# A helical minibinder against PurS

The target was PurS from Synechococcus sp. TMED19, a subunit of the purine biosynthesis enzyme phosphoribosylformylglycinamidine synthase. Its site comprised two largely nonpolar helical patches, a loop offering hydrogen bonds, and nearby strand residues.

Target sequence: MARFHARVQVQLRPSVLDPAGEATRAAAAGLGVEGLQTLRIGKAVELSLDADSEDLAREQVQLLCARLLANPVTENWTMSLEEQKA

Starting binder, 71 residues: SAYLEEMREILKEIEAHEKLGKQYGEMFQSRLDDLEEADEEGDEAMMAAYEFFMLEELEQFELAVAIDENQ

This is the structural model for those sequences.
């Protein structure tokens, strides 16, 4: 049993409108940011878990991403995994 | 449950949107399927998690509608 730290990024697929990103981009001019061409907002998730191996830890994090953290219709995700020395 | 019935009615309203209904309907349907599965299994914690993401996704749709109406 070891402890692992995962970093997950979830974002809308490029073809999917990001309404929060567009609203934020449009508002930026009010702060004096005039040349903002694109802005997309995603989710960053950090977690730790105990698992018997790195392969098992990766499988469990992938399950969270696929079934819970990301909407499979509209979102993509990426992850990284590191073993922690505690 | 009454909450699941409410979510199904929301899906119908999303799907009725002429321009945005297909994509956002598929998005919402995916979560609704997960919520129904969790309900059948009696997994209250999983239901709460799916509900959280569904509500965020509904807000995404509503904002998309507002943006579209201003275009």
């Amino acid at each position: 049993m070891a402890r692992f730290h995962a970093r997950v990024q979830v974002q809308l697929r490029p073809s999917v409108l990001d309404p929060a990103g567009e609203a934020t981009r449009a508002a930026a001019a009010g702060l004096g940011v005039e040349g903002l061409q694109t802005l997309r907002i995603g989710k960053a998730v950090e977690l730790s878990l105990d698992a018997d191996s790195e392969d098992l830890a990766r499988e469990q994090v992938q399950l969270l991403c696929a079934r819970l953290l990301a909407n499979p219709v509209t979102e993509n995700w990426t992850m990284s995994l590191e073993e922690q020395k505690a | 449950s009454a909450y699941l019935e409410e979510m199904r009615e929301i899906l119908k309203e999303i799907e009725a949107h002429e321009k945005l209904g297909k994509q956002y309907g598929e998005m919402f349907q995916s979560r609704l399927d997960d919520l129904e599965e969790a309900d059948e299994e009696g997994d209250e914690a999983m239901m709460a998690a799916y509900e959280f993401f569904m509500l965020e996704e509904l807000e995404q749709f509503e904002l998309a509608v507002a943006i579209d109406e201003n275009q």

Binder helix 2 lay along the target loop around N71, while helix 3 reached both helical patches, one at target L68 and L69 and the other around target P19. The structures and binding effects described here, however plausible, were computed rather than measured. Each design was made from the parent sequence, meaning the best one so far, and its swaps were carried forward only if it improved on that parent.

## The N71 loop and its neighbours

The first design combined R31W, M46S and Q60F. Binder R31 had hydrogen-bonded to the target's L68 backbone and rested against N71, close to the like charge of K43. Binder M46 had grazed target L68, and binder Q60 target L12 and P19. When these swaps were applied, predicted binding went down sharply, and no reliable complex emerged. Tryptophan may have been unable to reproduce arginine's long reach to the backbone, though the other swaps could have contributed.

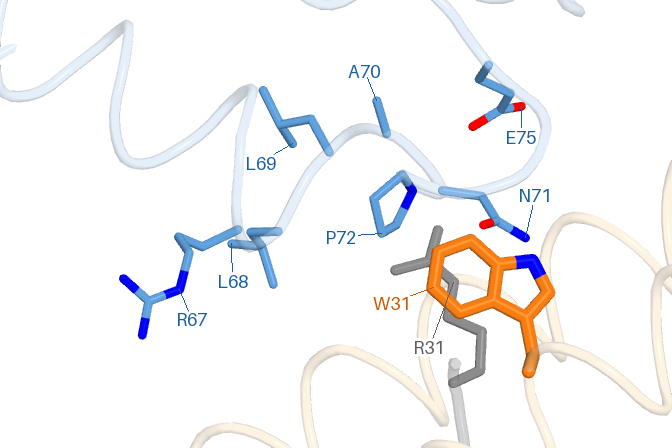
R31W, with the old side chain gray, the new one orange, and target R67 to P72 and E75 blue. The close-ups each come from a single predicted structure, whose polar contacts are dashed; the description keeps to bonds found in a majority of the models.

The next design paired M27Y with E57M. Binder M27 had touched target T74 and made a backbone hydrogen bond to N71, a target residue that binder E57 also touched and hydrogen-bonded. The predicted affinity trailed far behind that of the parent sequence. The binder could not be placed with confidence, perhaps because methionine could not replace glutamate's hydrogen bond or tyrosine crowded the loop.

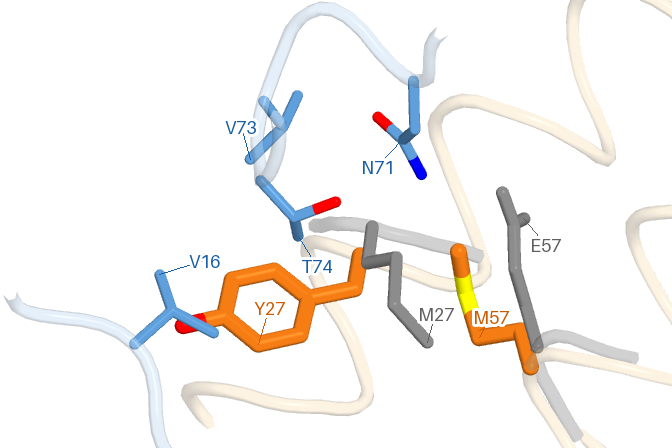
M27Y and E57M beside target V16, N71, V73 and T74.

Y24M, S30I and F53M came next. Binder Y24 had brushed target L17 and P19, binder S30 had skimmed target N71 to V73, and binder F53 had covered target L68 and L69. The change seemed to hurt predicted binding. Binder I30 settled against target P72 and V73, but M24 had no steady partner and M53 only grazed target L68. Losing the aromatic cover over the leucines probably outweighed the new loop contact.

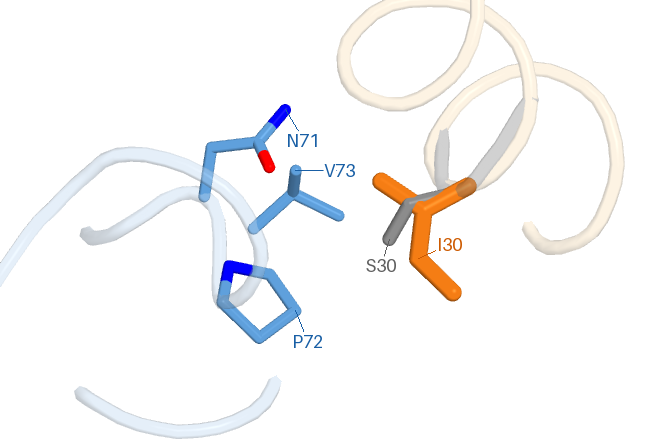
S30I beside target N71, P72 and V73.

Another design joined M27Y to E57L, replacing binder residues that had hydrogen-bonded to target N71, with M27 also touching target T74. With these swaps, computed binding fell steeply. No dependable pose was found. Leucine, like methionine, lacks a carboxylate to offer N71, but both designs with these replacements also carried M27Y, so the cause remained open.

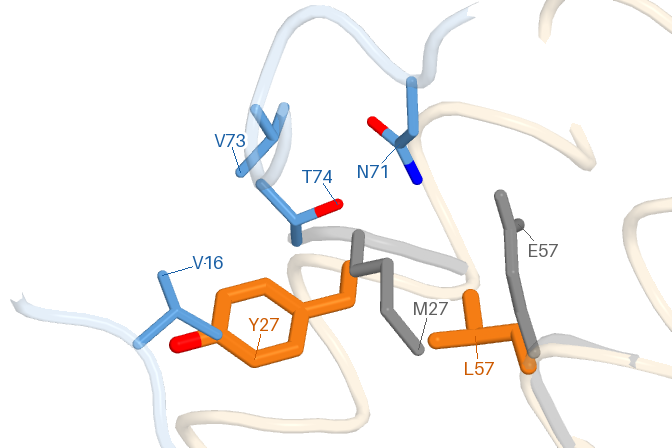
M27Y and E57L beside target V16, N71, V73 and T74.

## The helical patches and the R67 edge

F53L, L63K and A64I altered binder helix 3. F53 had covered target L68 and L69, L63 had met target P19 and A20, and A64 had touched target P19. The modelled affinity fell far short of the parent's, and the binder's position became uncertain. A smaller side chain over the leucines, a charge on a nonpolar patch and extra bulk beside the proline were all plausible costs.

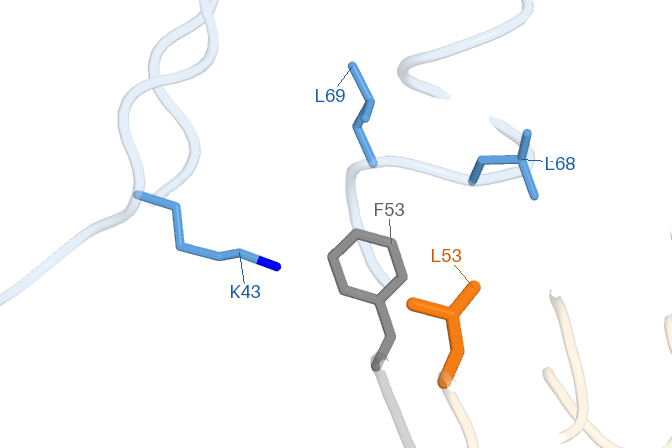
F53L beside target K43, L68 and L69.

D34P was tried with L58Y. Binder D34 had formed a salt bridge with target R67, whereas binder L58 had no lasting target contact. The change seemed to help predicted binding, and this design became the parent sequence.

Neither new residue held a steady contact with the target. Binder E37 also lost its bridge to target R67, and binder Q23 left target V16, while binder S30 gained a hydrogen bond to target N71 and contact with P72. Proline lacks a backbone amide hydrogen and often bends helices, so it may have reseated helix 2 against the loop. Its effect could not be separated from that of L58Y.

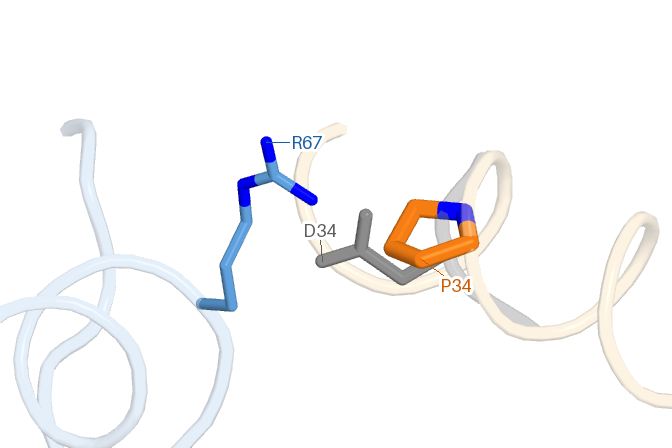
D34P beside target R67.

## Where the leucine patch meets the loop

R31F, F53Y and E56D followed. Binder R31 had engaged the target's L68 backbone and N71, binder F53 had covered the leucine pair, and binder E56 had just reached target K43. Once these swaps were applied, predicted binding dropped greatly. Binder F31 still touched target N71 but made no backbone hydrogen bond, Y53 retained only target L68, and E57 no longer nestled against target N71. Nonpolar contact at position 31 was apparently insufficient, although the loss of target L69 may also have mattered.

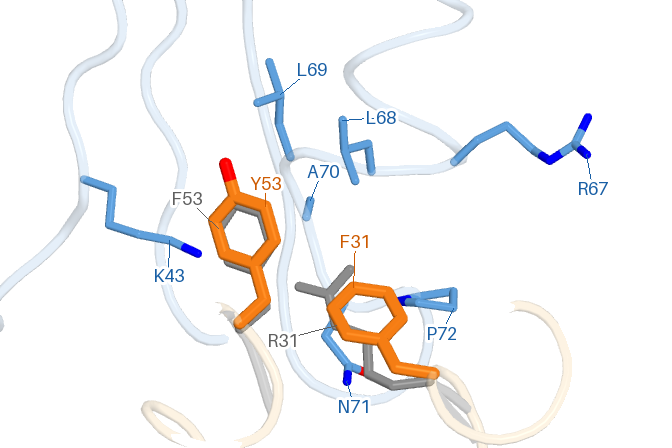
R31F and F53Y beside target K43 and R67 to P72.

The next swaps were E26Q, R31E and E56M. Binder E26 and E56 had lightly touched target V73 and K43, respectively, and binder R31 had bonded to the target's L68 backbone near K43. The expected affinity lay far below that of the parent sequence, with no convincing pose. Reversing the charge near a lysine might look attractive, but a glutamate side chain cannot donate a hydrogen bond to a backbone carbonyl, which may have mattered more.

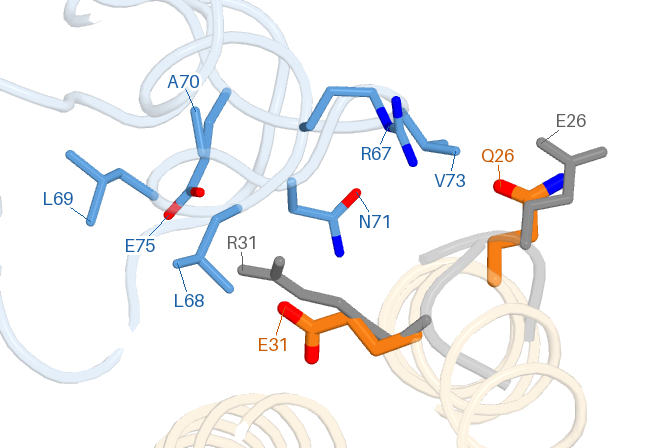
R31E and E26Q beside target R67 to N71, V73 and E75.

S30A, Y50L and E51R were made together. Binder S30 had hydrogen-bonded to target N71 and touched P72. Binder Y50 had bonded to the target's R67 backbone and leaned on L68, while binder E51 had no stable target partner. The change appeared to help computed binding, and all three swaps entered the parent sequence.

Binder A30 lay against target P72 and V73, L50 kept the contact with target L68, and R51 remained without a steady partner. Alanine favors helices and suits a small nonpolar surface, which may have repaid the lost hydrogen bonds, but no swap could be credited alone.

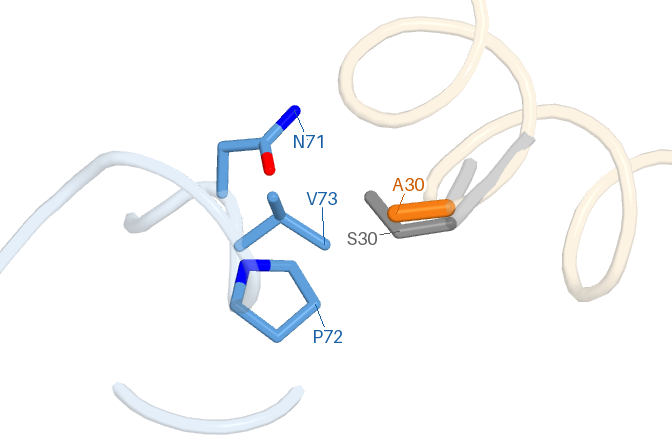
S30A beside target N71, P72 and V73.

## The flanks and centre of the site

Y24W and A49L enlarged two binder residues. Y24 had skimmed target L17 and P19, and A49 by now sat against target L68. When both swaps were applied, predicted binding went far down. Binder W24 reached target P19 and L49 retained target L68, but R31, L50 and F53 lost their close fit against target N71, L68 and L69, respectively. The added bulk probably pushed other residues out of position.

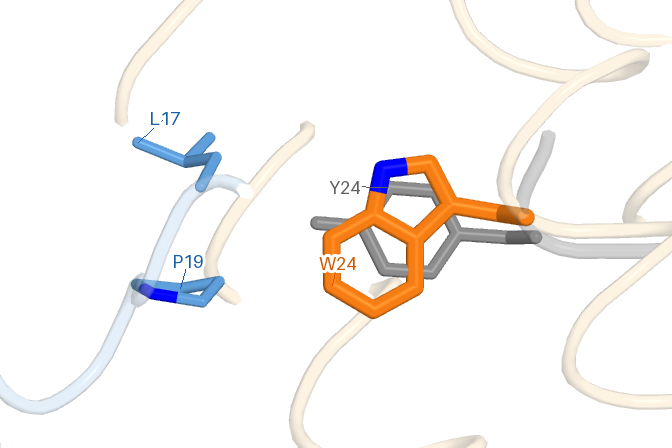
Y24W beside target L17 and P19.

Another design carried M27N, R31Y and A49Y. Binder M27 had contacted target N71 and T74, R31 the target's L68 backbone and N71, and A49 target L68. Its computed affinity trailed the parent's by a wide margin. Without a trustworthy pose, disturbed loop contacts and crowding at binder position 49 could only be suspected.

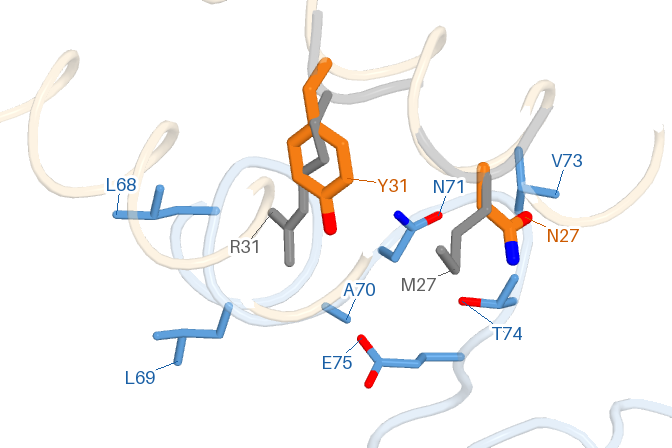
R31Y and M27N overlaid on the parent's pose, beside target L68 to N71 and V73 to E75.

R31H and F53G changed the binder residues that had held the target's L68 backbone and covered its leucine pair, respectively. The change seemed to hurt predicted binding severely, and the complex was left ill defined. Histidine has less reach than arginine and glycine has no side chain, so both interactions may have been lost.

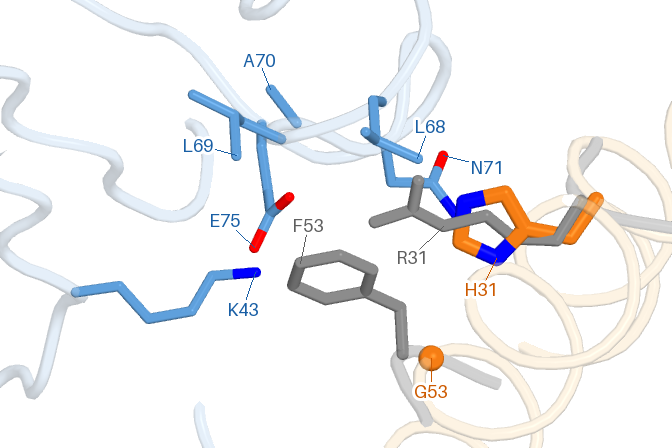
R31H and F53G beside target K43, L68 to N71 and E75.

R31L was paired with L63F. Binder R31 had engaged target L68 and N71, while binder L63 now spanned target P19, A20 and A23. With this pair applied, modelled binding declined steeply, and no reliable placement was found. Leucine could not supply arginine's hydrogen bond, and phenylalanine may have fitted the target helix poorly.

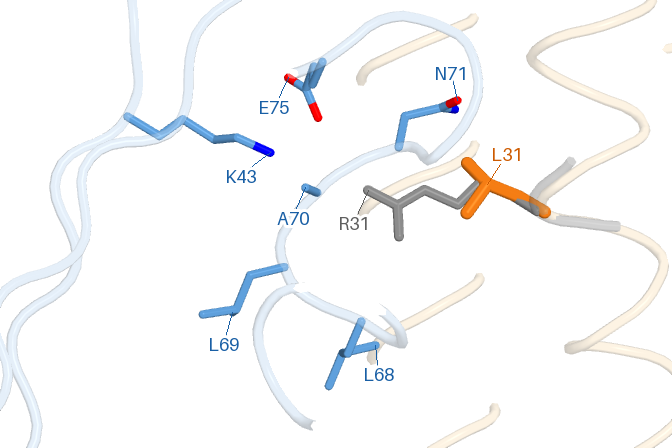
R31L overlaid on the parent's pose, beside target K43, L68 to N71 and E75.

R31Q and M46N introduced amides where binder R31 had bonded to the backbone of target L68 and binder M46 had brushed the same leucine. The predicted affinity was far below that of the parent sequence, and the pose was uncertain. Glutamine can donate hydrogen bonds, so arginine's length or charge may have been important too, though M46N clouded that inference.

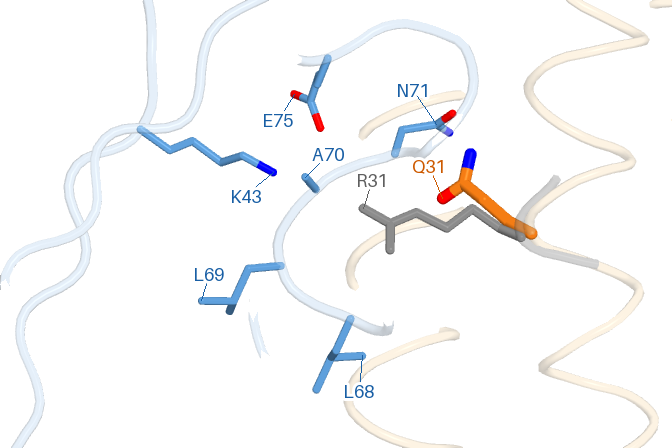
R31Q overlaid on the parent's pose, beside target K43, L68 to N71 and E75.

## Helix 3 across L68 and P19

L50H, Q60I and A64V were combined next. Binder L50 had rested on target L68, Q60 had grazed target L12 and P19, and A64 had touched target P19. The change seemed to hurt computed binding greatly.

Binder H50 kept target L68, I60 and V64 met target P19, V64 and I67 reached target L17, and E56 formed a salt bridge with target K43. However, binder R31 slipped from target N71, and L63 from target A20. The branched side chains may have shifted the binder, or histidine may have suited the leucine patch poorly, but the contacts did not explain so large a loss.

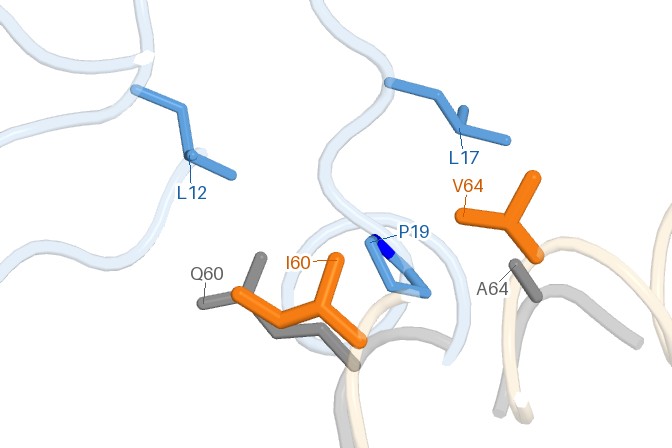
A64V and Q60I beside target L12, L17 and P19.

Y24I and F53M replaced two binder aromatics. Y24 had brushed target L17 and P19, and F53 had spanned target L68 and L69. When these swaps were made, predicted binding fell sharply. Binder I24 had no steady contact, M53 kept only target L69, and E57 lost its close fit against target N71. Binder Q60 gained contact with target P19 and a hydrogen bond to the A20 backbone. Flexible methionine again seemed unable to cover both leucines as the broad ring had.

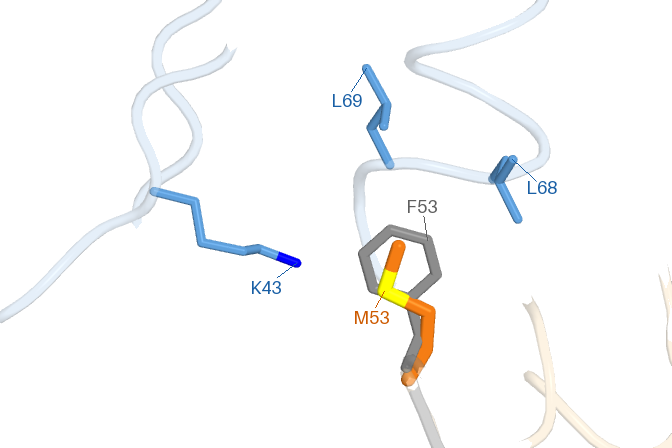
F53M beside target K43, L68 and L69.

Q60R and L63K added positive charges where binder Q60 had skimmed target L12 and P19 and binder L63 had covered target P19, A20 and A23. The predicted affinity trailed that of the parent sequence. Binder R60 lay against target L12 and P19, and E56 formed a salt bridge with target K43. Binder K63 retained only target P19, which A64 no longer touched. Poorer nonpolar coverage of this helix probably outweighed the gains.

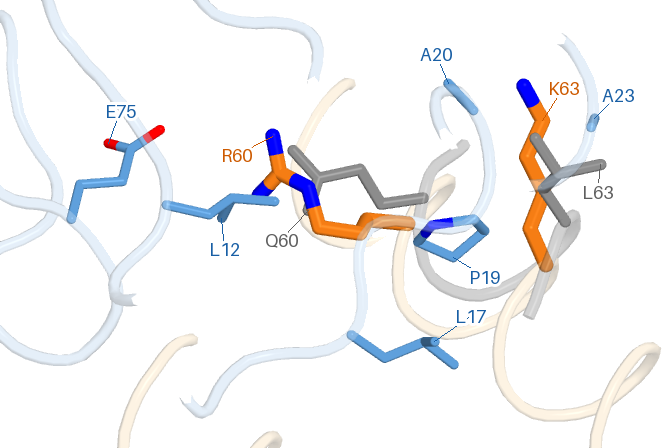
Q60R and L63K beside target L12, L17, P19, A20, A23 and E75.

## The whole interface

The best design was the one that added S30A, Y50L and E51R to D34P and L58Y. Its predicted binding was far better than that of the starting binder, and its interface was modelled with confidence.

Final sequence: SAYLEEMREILKEIEAHEKLGKQYGEMFQARLDPLEEADEEGDEAMMAALRFFMLEEYEQFELAVAIDENQ

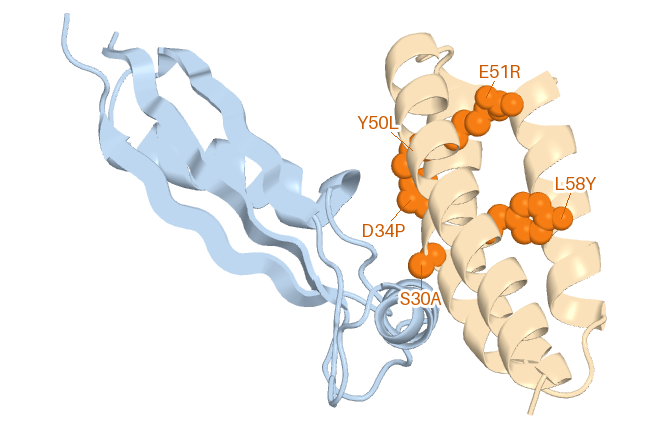
The final complex, with the target pale blue, the binder pale orange, and side chains that differ from the start as orange spheres.

At the target loop, the predictions favored a binder with arginine at 31 to reach the target's L68 backbone, glutamate at 57 to hydrogen-bond with target N71, and methionine at 27 beside target N71 and T74. A small alanine at 30 suited target P72 and V73.

On the helical patches, they favored closely fitted nonpolar side chains. Binder F53 spanned target L68 and L69, supported by A49 and L50. Binder L63, A64 and I67 covered the helix around target P19. The salt bridges and hydrogen bond to target R67 appeared dispensable.

Because swaps always came in groups, the lessons for individual positions remained inferences. The predictions argued against replacing binder M27, R31, F53 or E57, enlarging A49 or A64, or putting a charge at 63. They favored preserving the fit around target N71 and both helical patches over adding contacts at the edges.